Fitting a helical minibinder to a bacterial major royal jelly protein

How do you grip a surface made mostly of loops, where greasy side chains sit among exposed backbone groups and charges? A binder has to cover the oily parts without stranding polar atoms that would otherwise bond to water. That is the problem posed by this site on a bacterial protein annotated as major royal jelly protein.

Target sequence: MKNHIIFSLVFTLISCNTTIKKQALKNLEQPIGTLEIVAEMDINPGNVAVSNEGRIFSSIHPIRAKKLQLVEITSKNTYVPFPNKQIQSTAETKSDDKLDAPLGILFDNQNRLWVVDAGLNIGKTRLFAYNIDTKKELFHFDIPKELAPNTSFVQDVAVDEKNGFAYLADFGNPGIIVVDINNNNFRKIIDLPSMQAEDIDMVIDNKVQYFMGNPARIGLNPITLSADRETLYFGAMSGTKWYHLPTQPIRSGKEDSEITKLISVLGKKPISDGVATDDVANHYFTNIQNNSIDILSKTGILSTLKKDKLLDWPDNVRIYKDWLYIAVNQLHKSPAFTGEKDISEAPFRILRLKYR

Starting binder, 82 residues: DDDDDEEELEELEEAFKKMMKNMKKQFKKFEKERKKFLKSGGDDDGRERLRKEQQFLFVMMLKEFIRWLQKIDDVEDRMEER

Predicted starting complex, target first:
Amino acid sequence: MKNHIIFSLVFTLISCNTTIKKQALKNLEQPIGTLEIVAEMDINPGNVAVSNEGRIFSSIHPIRAKKLQLVEITSKNTYVPFPNKQIQSTAETKSDDKLDAPLGILFDNQNRLWVVDAGLNIGKTRLFAYNIDTKKELFHFDIPKELAPNTSFVQDVAVDEKNGFAYLADFGNPGIIVVDINNNNFRKIIDLPSMQAEDIDMVIDNKVQYFMGNPARIGLNPITLSADRETLYFGAMSGTKWYHLPTQPIRSGKEDSEITKLISVLGKKPISDGVATDDVANHYFTNIQNNSIDILSKTGILSTLKKDKLLDWPDNVRIYKDWLYIAVNQLHKSPAFTGEKDISEAPFRILRLKYR
Amino acid sequence: DDDDDEEELEELEEAFKKMMKNMKKQFKKFEKERKKFLKSGGDDDGRERLRKEQQFLFVMMLKEFIRWLQKIDDVEDRMEER
Repeated sequence: MKNHIIFSLVFTLISCNTTIKKQALKNLEQPIGTLEIVAEMDINPGNVAVSNEGRIFSSIHPIRAKKLQLVEITSKNTYVPFPNKQIQSTAETKSDDKLDAPLGILFDNQNRLWVVDAGLNIGKTRLFAYNIDTKKELFHFDIPKELAPNTSFVQDVAVDEKNGFAYLADFGNPGIIVVDINNNNFRKIIDLPSMQAEDIDMVIDNKVQYFMGNPARIGLNPITLSADRETLYFGAMSGTKWYHLPTQPIRSGKEDSEITKLISVLGKKPISDGVATDDVANHYFTNIQNNSIDILSKTGILSTLKKDKLLDWPDNVRIYKDWLYIAVNQLHKSPAFTGEKDISEAPFRILRLKYR
Repeated sequence: DDDDDEEELEELEEAFKKMMKNMKKQFKKFEKERKKFLKSGGDDDGRERLRKEQQFLFVMMLKEFIRWLQKIDDVEDRMEER
């Protein structure tokens, strides 16, 4: 591997300047494709998010047994409730003052932790943002019932901190909910061809996956933004098409019919639960069928970056420096998918993958 | 107490079996109706109504499952803490 060659070369030169060479050895890059275990836990992560300082946060997937909804991972095998224990809930303590069913979490470029809570028990979809140093809530949005009705499951988010907009993916009542952060205004963009599940089977280990006794067909889920915040990308989990949409017409208040005409196919995607988009418009998908992270390049080529047994249902992926951080939860081994017993096996993991 | 928690767990496990049976039955009924509608030449308004009905069933079942799961987790934690 390149690291062994570089390491040997550095050792050959060390005889003249050992202190500087020791520091250079510490800074050697891991090769692209290196997969590392960041955390091993007894909890079932939903999504992972990583701050500018490298602090790691995880939601707990709503379809797994839990009494914590949001945690900070503080070491390879420890975690604490975030922002605190009091905001966590059990089946008996659900209320407006507590977390209910958060899943989508991410950091924006201003290092604010955004949390999408589908509010499945309290019947109210919410979007929060936290300052992770003070633990104070910076934003709180209750999504209007007419946009997130009882048929909604709003579970992922992309944030345009530059222009003050958030884009929420609703797979239950398919649509993209747009939050105008600065004006507390909301709209929903609906385009069923791009936001519904395709009629394709989800196949893992040569087995068609079932959810609650029916073939899994899951719509609008992965959603992300270009680095300049001018392009919104999205697709269905059970879908092979990656769509894009300019954000400027949305921000300027154009009519829905004008906006939906601008939705077009960018390229192909695997059946995937999550996505991350880098600063040069490469897209990294969690390929749940093949235990892999796949890449759709800016030139439109879809390929596999890394396949590994540890990627046993990669749920989401987030970029932090030269690494992709991946929450892995074995979701297809839960009773909702098996229809019987939970056959997942602890520990559950946060992984990271060197992508550049 | 331990006896009450064990009884609750058994009741919840039986409730899960009933929930799965009911969900399969509701989806089979929906699929039969969908197939009939499509064979009769179904229009776009009818297709949209069927899709919305399917999504409603899916989300309601998902919410019911999540509530059940949280109750199981609470009972199991109480039993472990004793």

Every structure and binding verdict here is computed, not measured. Each round changes the working design, the best binder so far, and is judged against it. Binder helix 2 supplies most of the starting interface, with help from helix 1.

Q: Would p.Ile66Met, p.Arg67Met and p.Leu69Arg likely compromise the binder's hold?

A: Unlikely; the predicted hold stays about the same. On helix 2, Met66 keeps the target's Pro62 and Ile63 and also reaches Leu120 and Phe153. However, Met67 cannot make arginine's hydrogen bond to the target's Leu120 backbone, and Arg69 largely abandons leucine's contact with target residues Ile63 to Ala65. Gains and losses may cancel. The starting binder remains the working design.

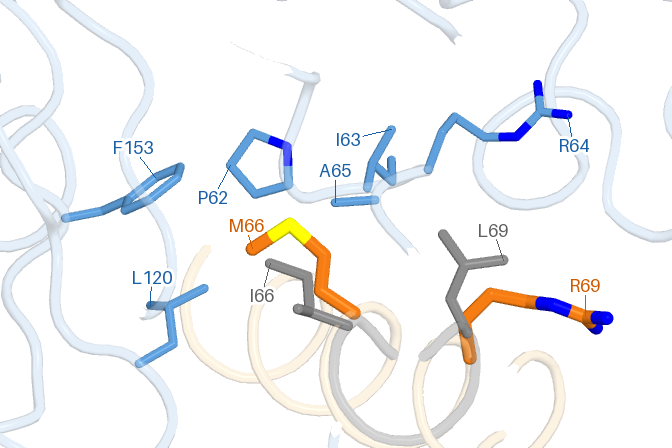
Changes p.Ile66Met and p.Leu69Arg near Pro62, Ile63, Leu120 and Phe153, with old side chains gray, new ones orange and target residues blue. In every panel, a dashed line is a polar contact in that particular model; the text follows the consensus of the predictions, so the two can differ.

Q: What's the binding verdict on p.Leu62Val with p.Asp73Asn?

A: Indifferent: no real change is predicted. The shorter Val62 still meets the target's Phe153 and Phe211 but loses Phe171. Asn73 hydrogen-bonds to the target backbone at Ala65, where aspartate used Lys67. Neither change is kept.

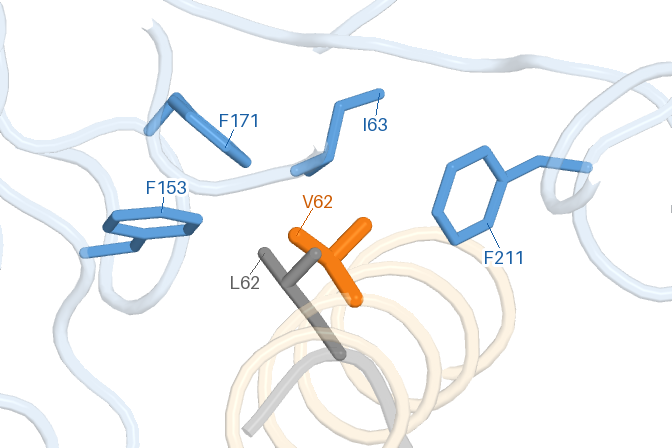
Change p.Leu62Val beside target Phe153, Phe171 and Phe211.

Q: How do p.Arg51Val, p.Phe58Met and p.Phe65Trp affect recognition of the target?

A: Modelled recognition looks essentially the same. Val51 gives up arginine's contact with target Gln196, and Met58 retains target Phe211 while losing Phe171 and Ile218. Trp65 covers the same target patch as phenylalanine (Ile63, Met212, Pro335 and Ala336), suggesting room for a larger ring. The working design stands.

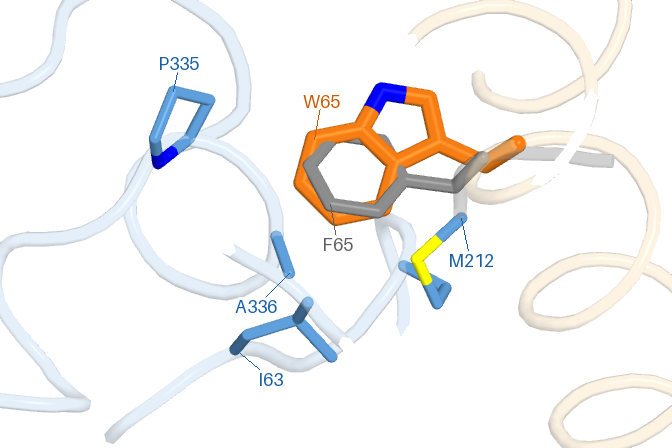
Change p.Phe65Trp among target Ile63, Met212, Pro335 and Ala336.

Q: If we introduce p.Met61Gln, should we expect the binder to improve?

A: Yes, improvement is expected. Met61, midway along helix 2, only grazes the target's Met212, whereas Gln61 hydrogen-bonds to target Asn214. Glutamine has a similar reach but ends in an amide, which probably suits this polar neighbor better. Gln61 enters the working design.

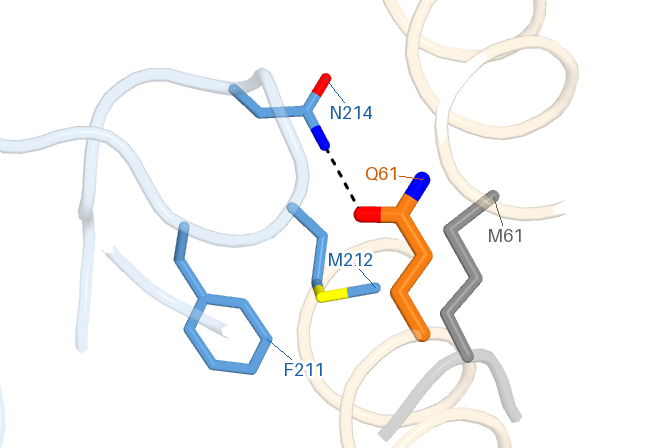
Change p.Met61Gln near target Phe211, Met212 and Asn214.

Q: Would p.Glu48Ala and p.Ile66Met likely loosen the binder's grip?

A: Unlikely; the computed grip is about the same. Ala48, early in helix 2, loses glutamate's contacts with target Leu192 and Pro193, but its backbone bonds to target Gln196. In this background Ile66 already reaches the target's Leu120 and Phe153, and Met66 drops the latter. Both changes are set aside.

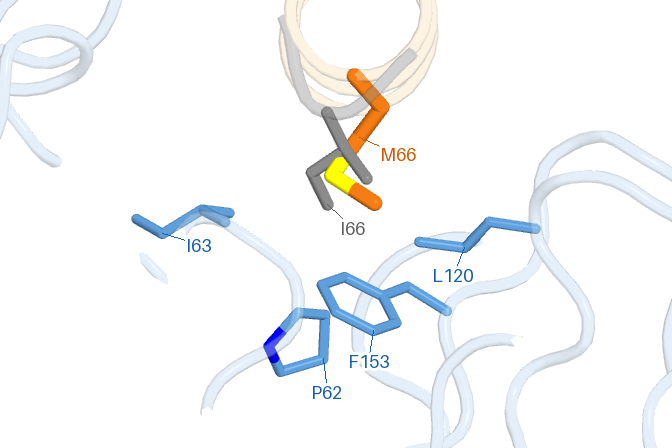
Change p.Ile66Met beside target Pro62, Ile63, Leu120 and Phe153.

Q: What's the verdict on p.Arg34Ala, p.Glu48Asp and p.Arg51Leu?

A: Unfavorable: predicted binding is far weaker. Ala34, on helix 1, loses a glancing contact with target Asp199. Asp48 slips from the target's Leu192 and Pro193, while Leu51 still rests against target Gln196. These modest shifts do not explain so large a fall, though removing two arginines near the target's acidic Glu198 and Asp199 may contribute. The set is discarded.

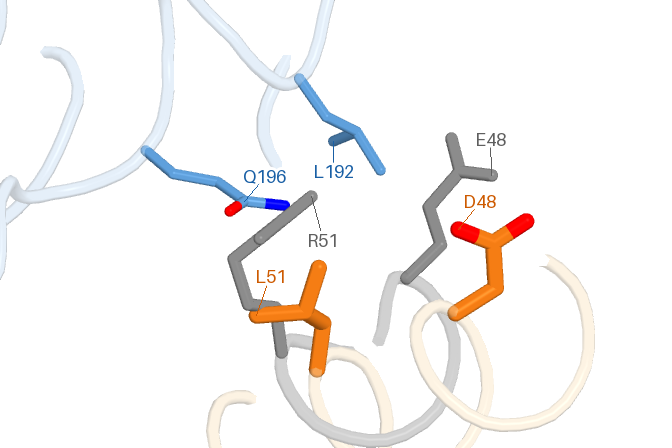
Changes p.Glu48Asp and p.Arg51Leu near target Leu192 and Gln196, with the old binder laid onto the new pose.

Q: What do p.Phe58Tyr, p.Leu69Arg and p.Lys71Leu do to recognition?

A: Predicted recognition suffers. Tyr58 keeps target Phe171 and Phe211 but loses Ile218, and the binder's Gln61 no longer bonds to target Asn214. Arg69 again pulls away from the target's Ile63 loop, while Leu71 settles against target Ala91. Since Arg69 also appeared in a neutral round, tyrosine's hydroxyl in an oily spot is a plausible, unproven culprit. Nothing carries forward.

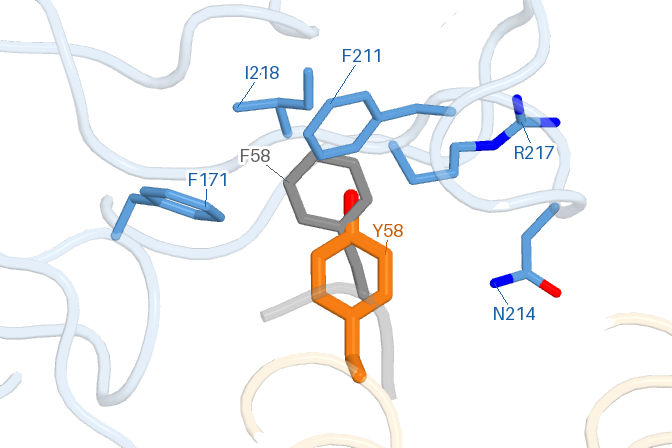
Change p.Phe58Tyr near target Phe171, Phe211, Asn214 and Ile218.

Q: Should we expect improvement from p.Glu48Asn with p.Lys52Leu?

A: Yes, the prediction improves. Lys52 only brushes the target, but Leu52 nestles against its Pro174 and Leu192, nonpolar partners that should welcome leucine. Asn48 keeps target Leu192, loses Pro193 and gains a bond from its own backbone to Gln196. The credit cannot be divided, and both join the working design.

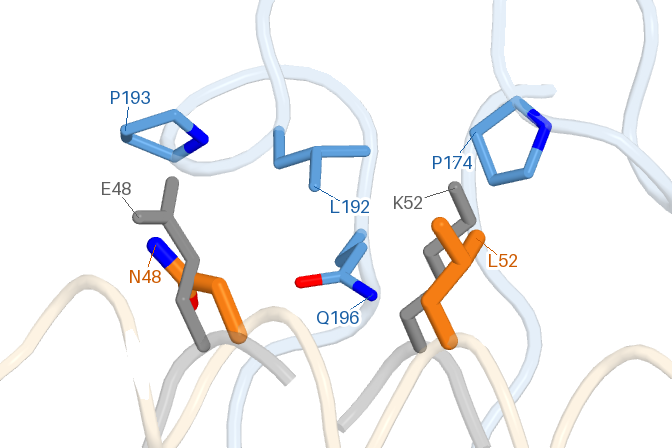
Changes p.Glu48Asn and p.Lys52Leu beside target Pro174, Leu192, Pro193 and Gln196.

Q: Would p.Leu52Phe, p.Phe65Ala and p.Glu81Asp likely compromise the hold?

A: Yes, the predicted hold is much weaker. Phe52 keeps leucine's target partners, but Ala65 loses the target's Pro335 and Ala336, retaining only Met212. The shorter Asp81 loses glutamate's salt bridge to target Lys67. Removing the ring at 65 seems the likeliest cause, given that tryptophan was tolerated there, though it is not tested alone. All three are dropped.

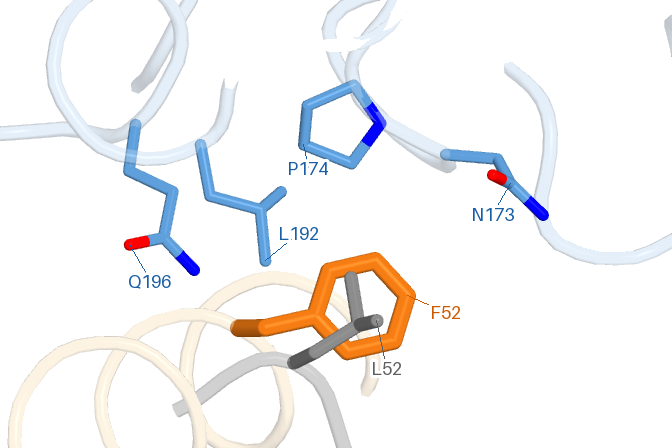
Change p.Leu52Phe near target Pro174 and Leu192.

Q: What's the binding verdict on p.Gln55Ser?

A: Indifferent: computed binding hardly moves. Gln55, on helix 2, hydrogen-bonds to the target's Phe171 backbone, and Ser55 bonds to both that and the Gly172 backbone. A small polar side chain apparently serves as well as a longer one. Gln55 stays.

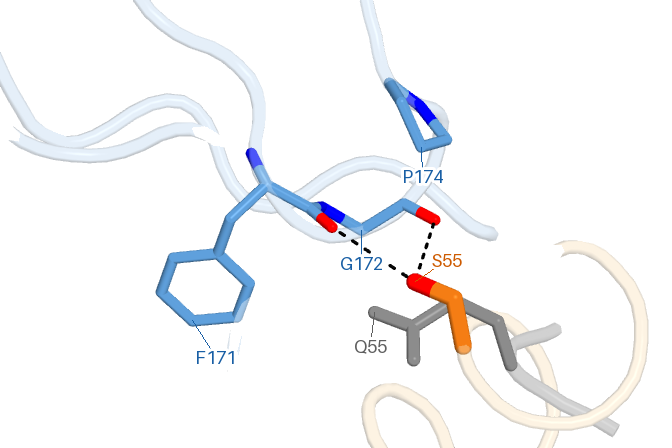
Change p.Gln55Ser beside target Phe171, Gly172 and Pro174.

Q: How do p.Phe27Tyr, p.Arg51Lys and p.Asp73Asn affect recognition?

A: Modelled recognition improves. Tyr27, on helix 1, keeps phenylalanine's contacts with target Asn214 and Pro215. Lys51 preserves the positive charge and the bond to the target's Ala197 backbone, and adds contact with Gln196. Asn73 trades a salt bridge to target Lys66 for a bond to the Ala65 backbone. Asn73 was part of a neutral pair earlier, and no single change can claim the gain. The working design takes all three.

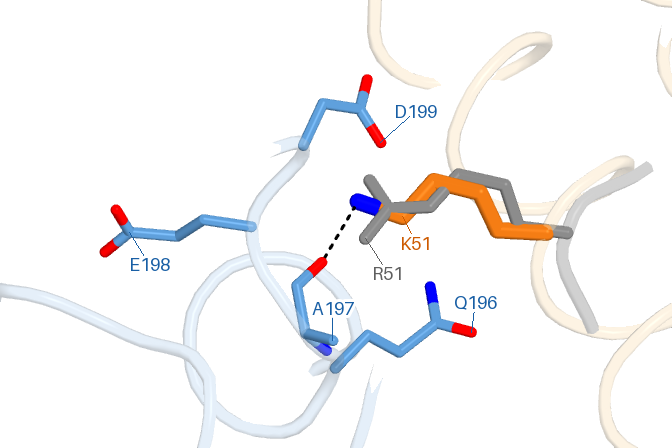
Change p.Arg51Lys near target Gln196, Ala197 and Asp199.

Q: If we introduce p.Tyr27Phe, p.Gln55Arg and p.Phe56Met, should the binder improve?

A: No, a decline is expected. Phe27 keeps tyrosine's contacts. Arg55 leaves the target's Phe171 backbone for that of Arg217, and Met56 keeps target Thr151 but loses Asn173. A weaker grip on the target's Phe171 loop may be responsible, although the lost hydroxyl at 27 could matter too. None is adopted.

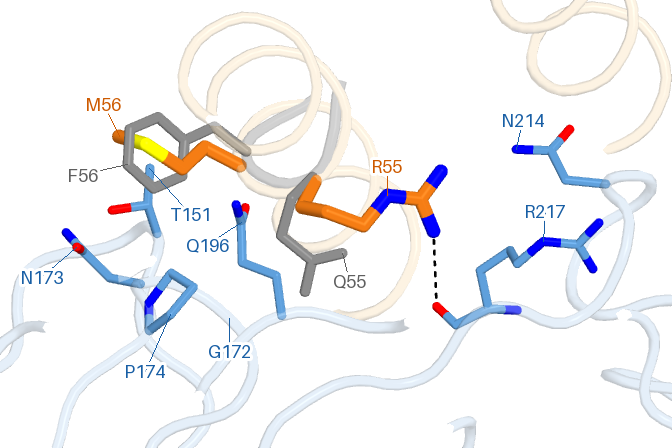
Changes p.Gln55Arg and p.Phe56Met near target Thr151, Asn173 and Arg217.

Q: Would p.Asn22Lys, p.Phe58Leu and p.Ile66Leu likely weaken the hold?

A: Unlikely; the hold is predicted to tighten. Leu58 keeps target Phe211 and Met212 and picks up Phe171, so a compact, branched side chain may fit this cluster better than a ring. Leu66 keeps target Ile63 and Leu120 but loses Phe153. Position 22, on helix 1, has no lasting target contact before or after. The three enter the working design together, their individual effects unresolved.

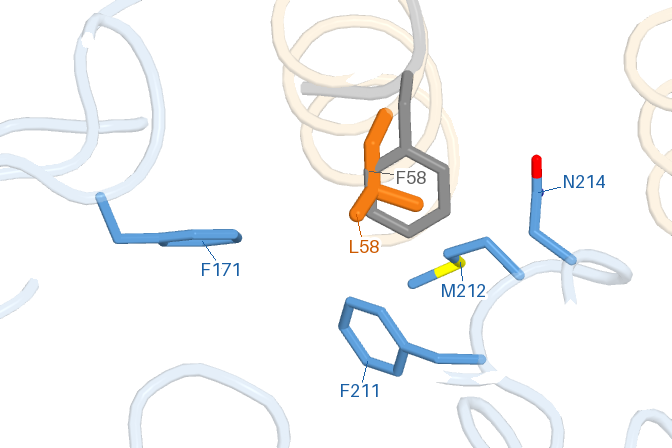
Change p.Phe58Leu among target Phe171, Phe211 and Met212.

Q: What's the verdict on p.Lys24Gln, p.Gln70Glu and p.Asp74Thr?

A: Indifferent: predicted binding is about the same. Gln24, like lysine, lies against target Gly213. Thr74 replaces an awkward pairing of negative charges with a hydrogen bond to target Glu92, but Glu70 loses glutamine's bond to target Asn121. These effects may offset each other, and the working design is unchanged.

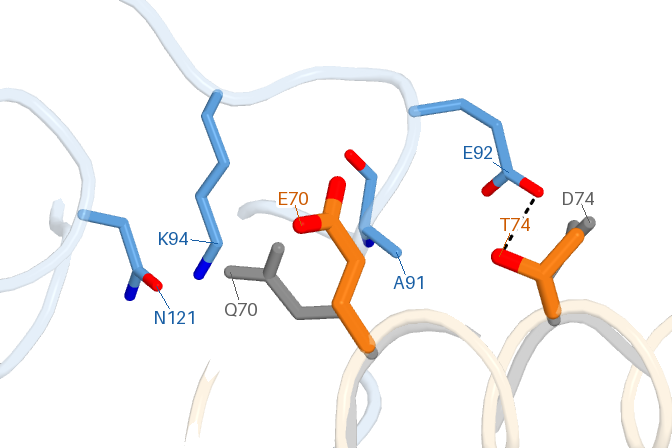
Changes p.Gln70Glu and p.Asp74Thr near target Ala91, Glu92 and Asn121.

Q: What do p.Lys24Gln, p.Leu62Thr and p.Leu69Met do to recognition?

A: Computed recognition looks essentially the same. Gln24 again keeps target Gly213. Thr62 exchanges leucine's contact with target Phe153 for one with Met212, and Met69 adds target Arg64 to Ile63. As with valine earlier, position 62 seems to tolerate a smaller residue. The changes are not kept.

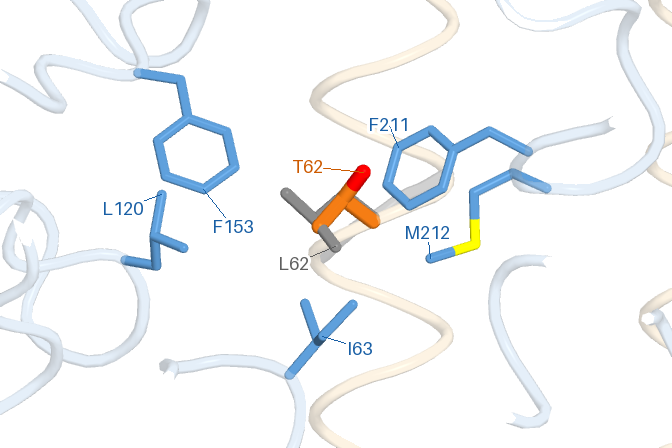
Change p.Leu62Thr near target Phe153, Phe211 and Met212.

The best design overall carries p.Asn22Lys, p.Phe27Tyr, p.Glu48Asn, p.Arg51Lys, p.Lys52Leu, p.Phe58Leu, p.Met61Gln, p.Ile66Leu and p.Asp73Asn. It is predicted to bind far better than the starting binder, with a confidently modelled interface.

Final sequence: DDDDDEEELEELEEAFKKMMKKMKKQYKKFEKERKKFLKSGGDDDGRNRLKLEQQFLLVMQLKEFLRWLQKINDVEDRMEER

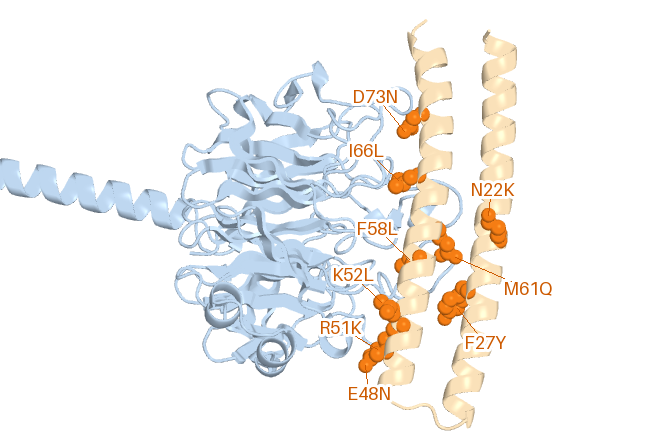
The whole final complex, with the target pale blue, the binder pale orange and side chains that differ from the start as orange spheres.

So what does this target want? The predictions favor a nonpolar stripe along binder helix 2: leucine at 52 for target Pro174 and Leu192, leucine at 58 for Phe171, Phe211 and Met212, an aromatic ring at 65 for Pro335 and Ala336, and an aliphatic side chain at 66 for Ile63 and Leu120. Binder Phe56 covers target Thr151 and Asn173, while Phe16, Met23 and Tyr27 add support from helix 1.

Around that stripe, the predictions favor well-placed polar groups. Binder Gln61, facing target Asn214, is the only improvement isolated to one change. Glutamine or serine at 55 suits the target's Phe171 backbone, and Lys51 pairs with target Asp199 in the final model. Binder Asn48 and Asn73 sit near the two ends of the interface, and positions 62 and 69 appear more forgiving.

The predictions argue against alanine at 65, tyrosine at 58, arginine at 55, and removing the arginines at 34 and 51 while shortening Glu48. Each of those warnings comes from a group of changes, so treat them as suspects rather than proven causes.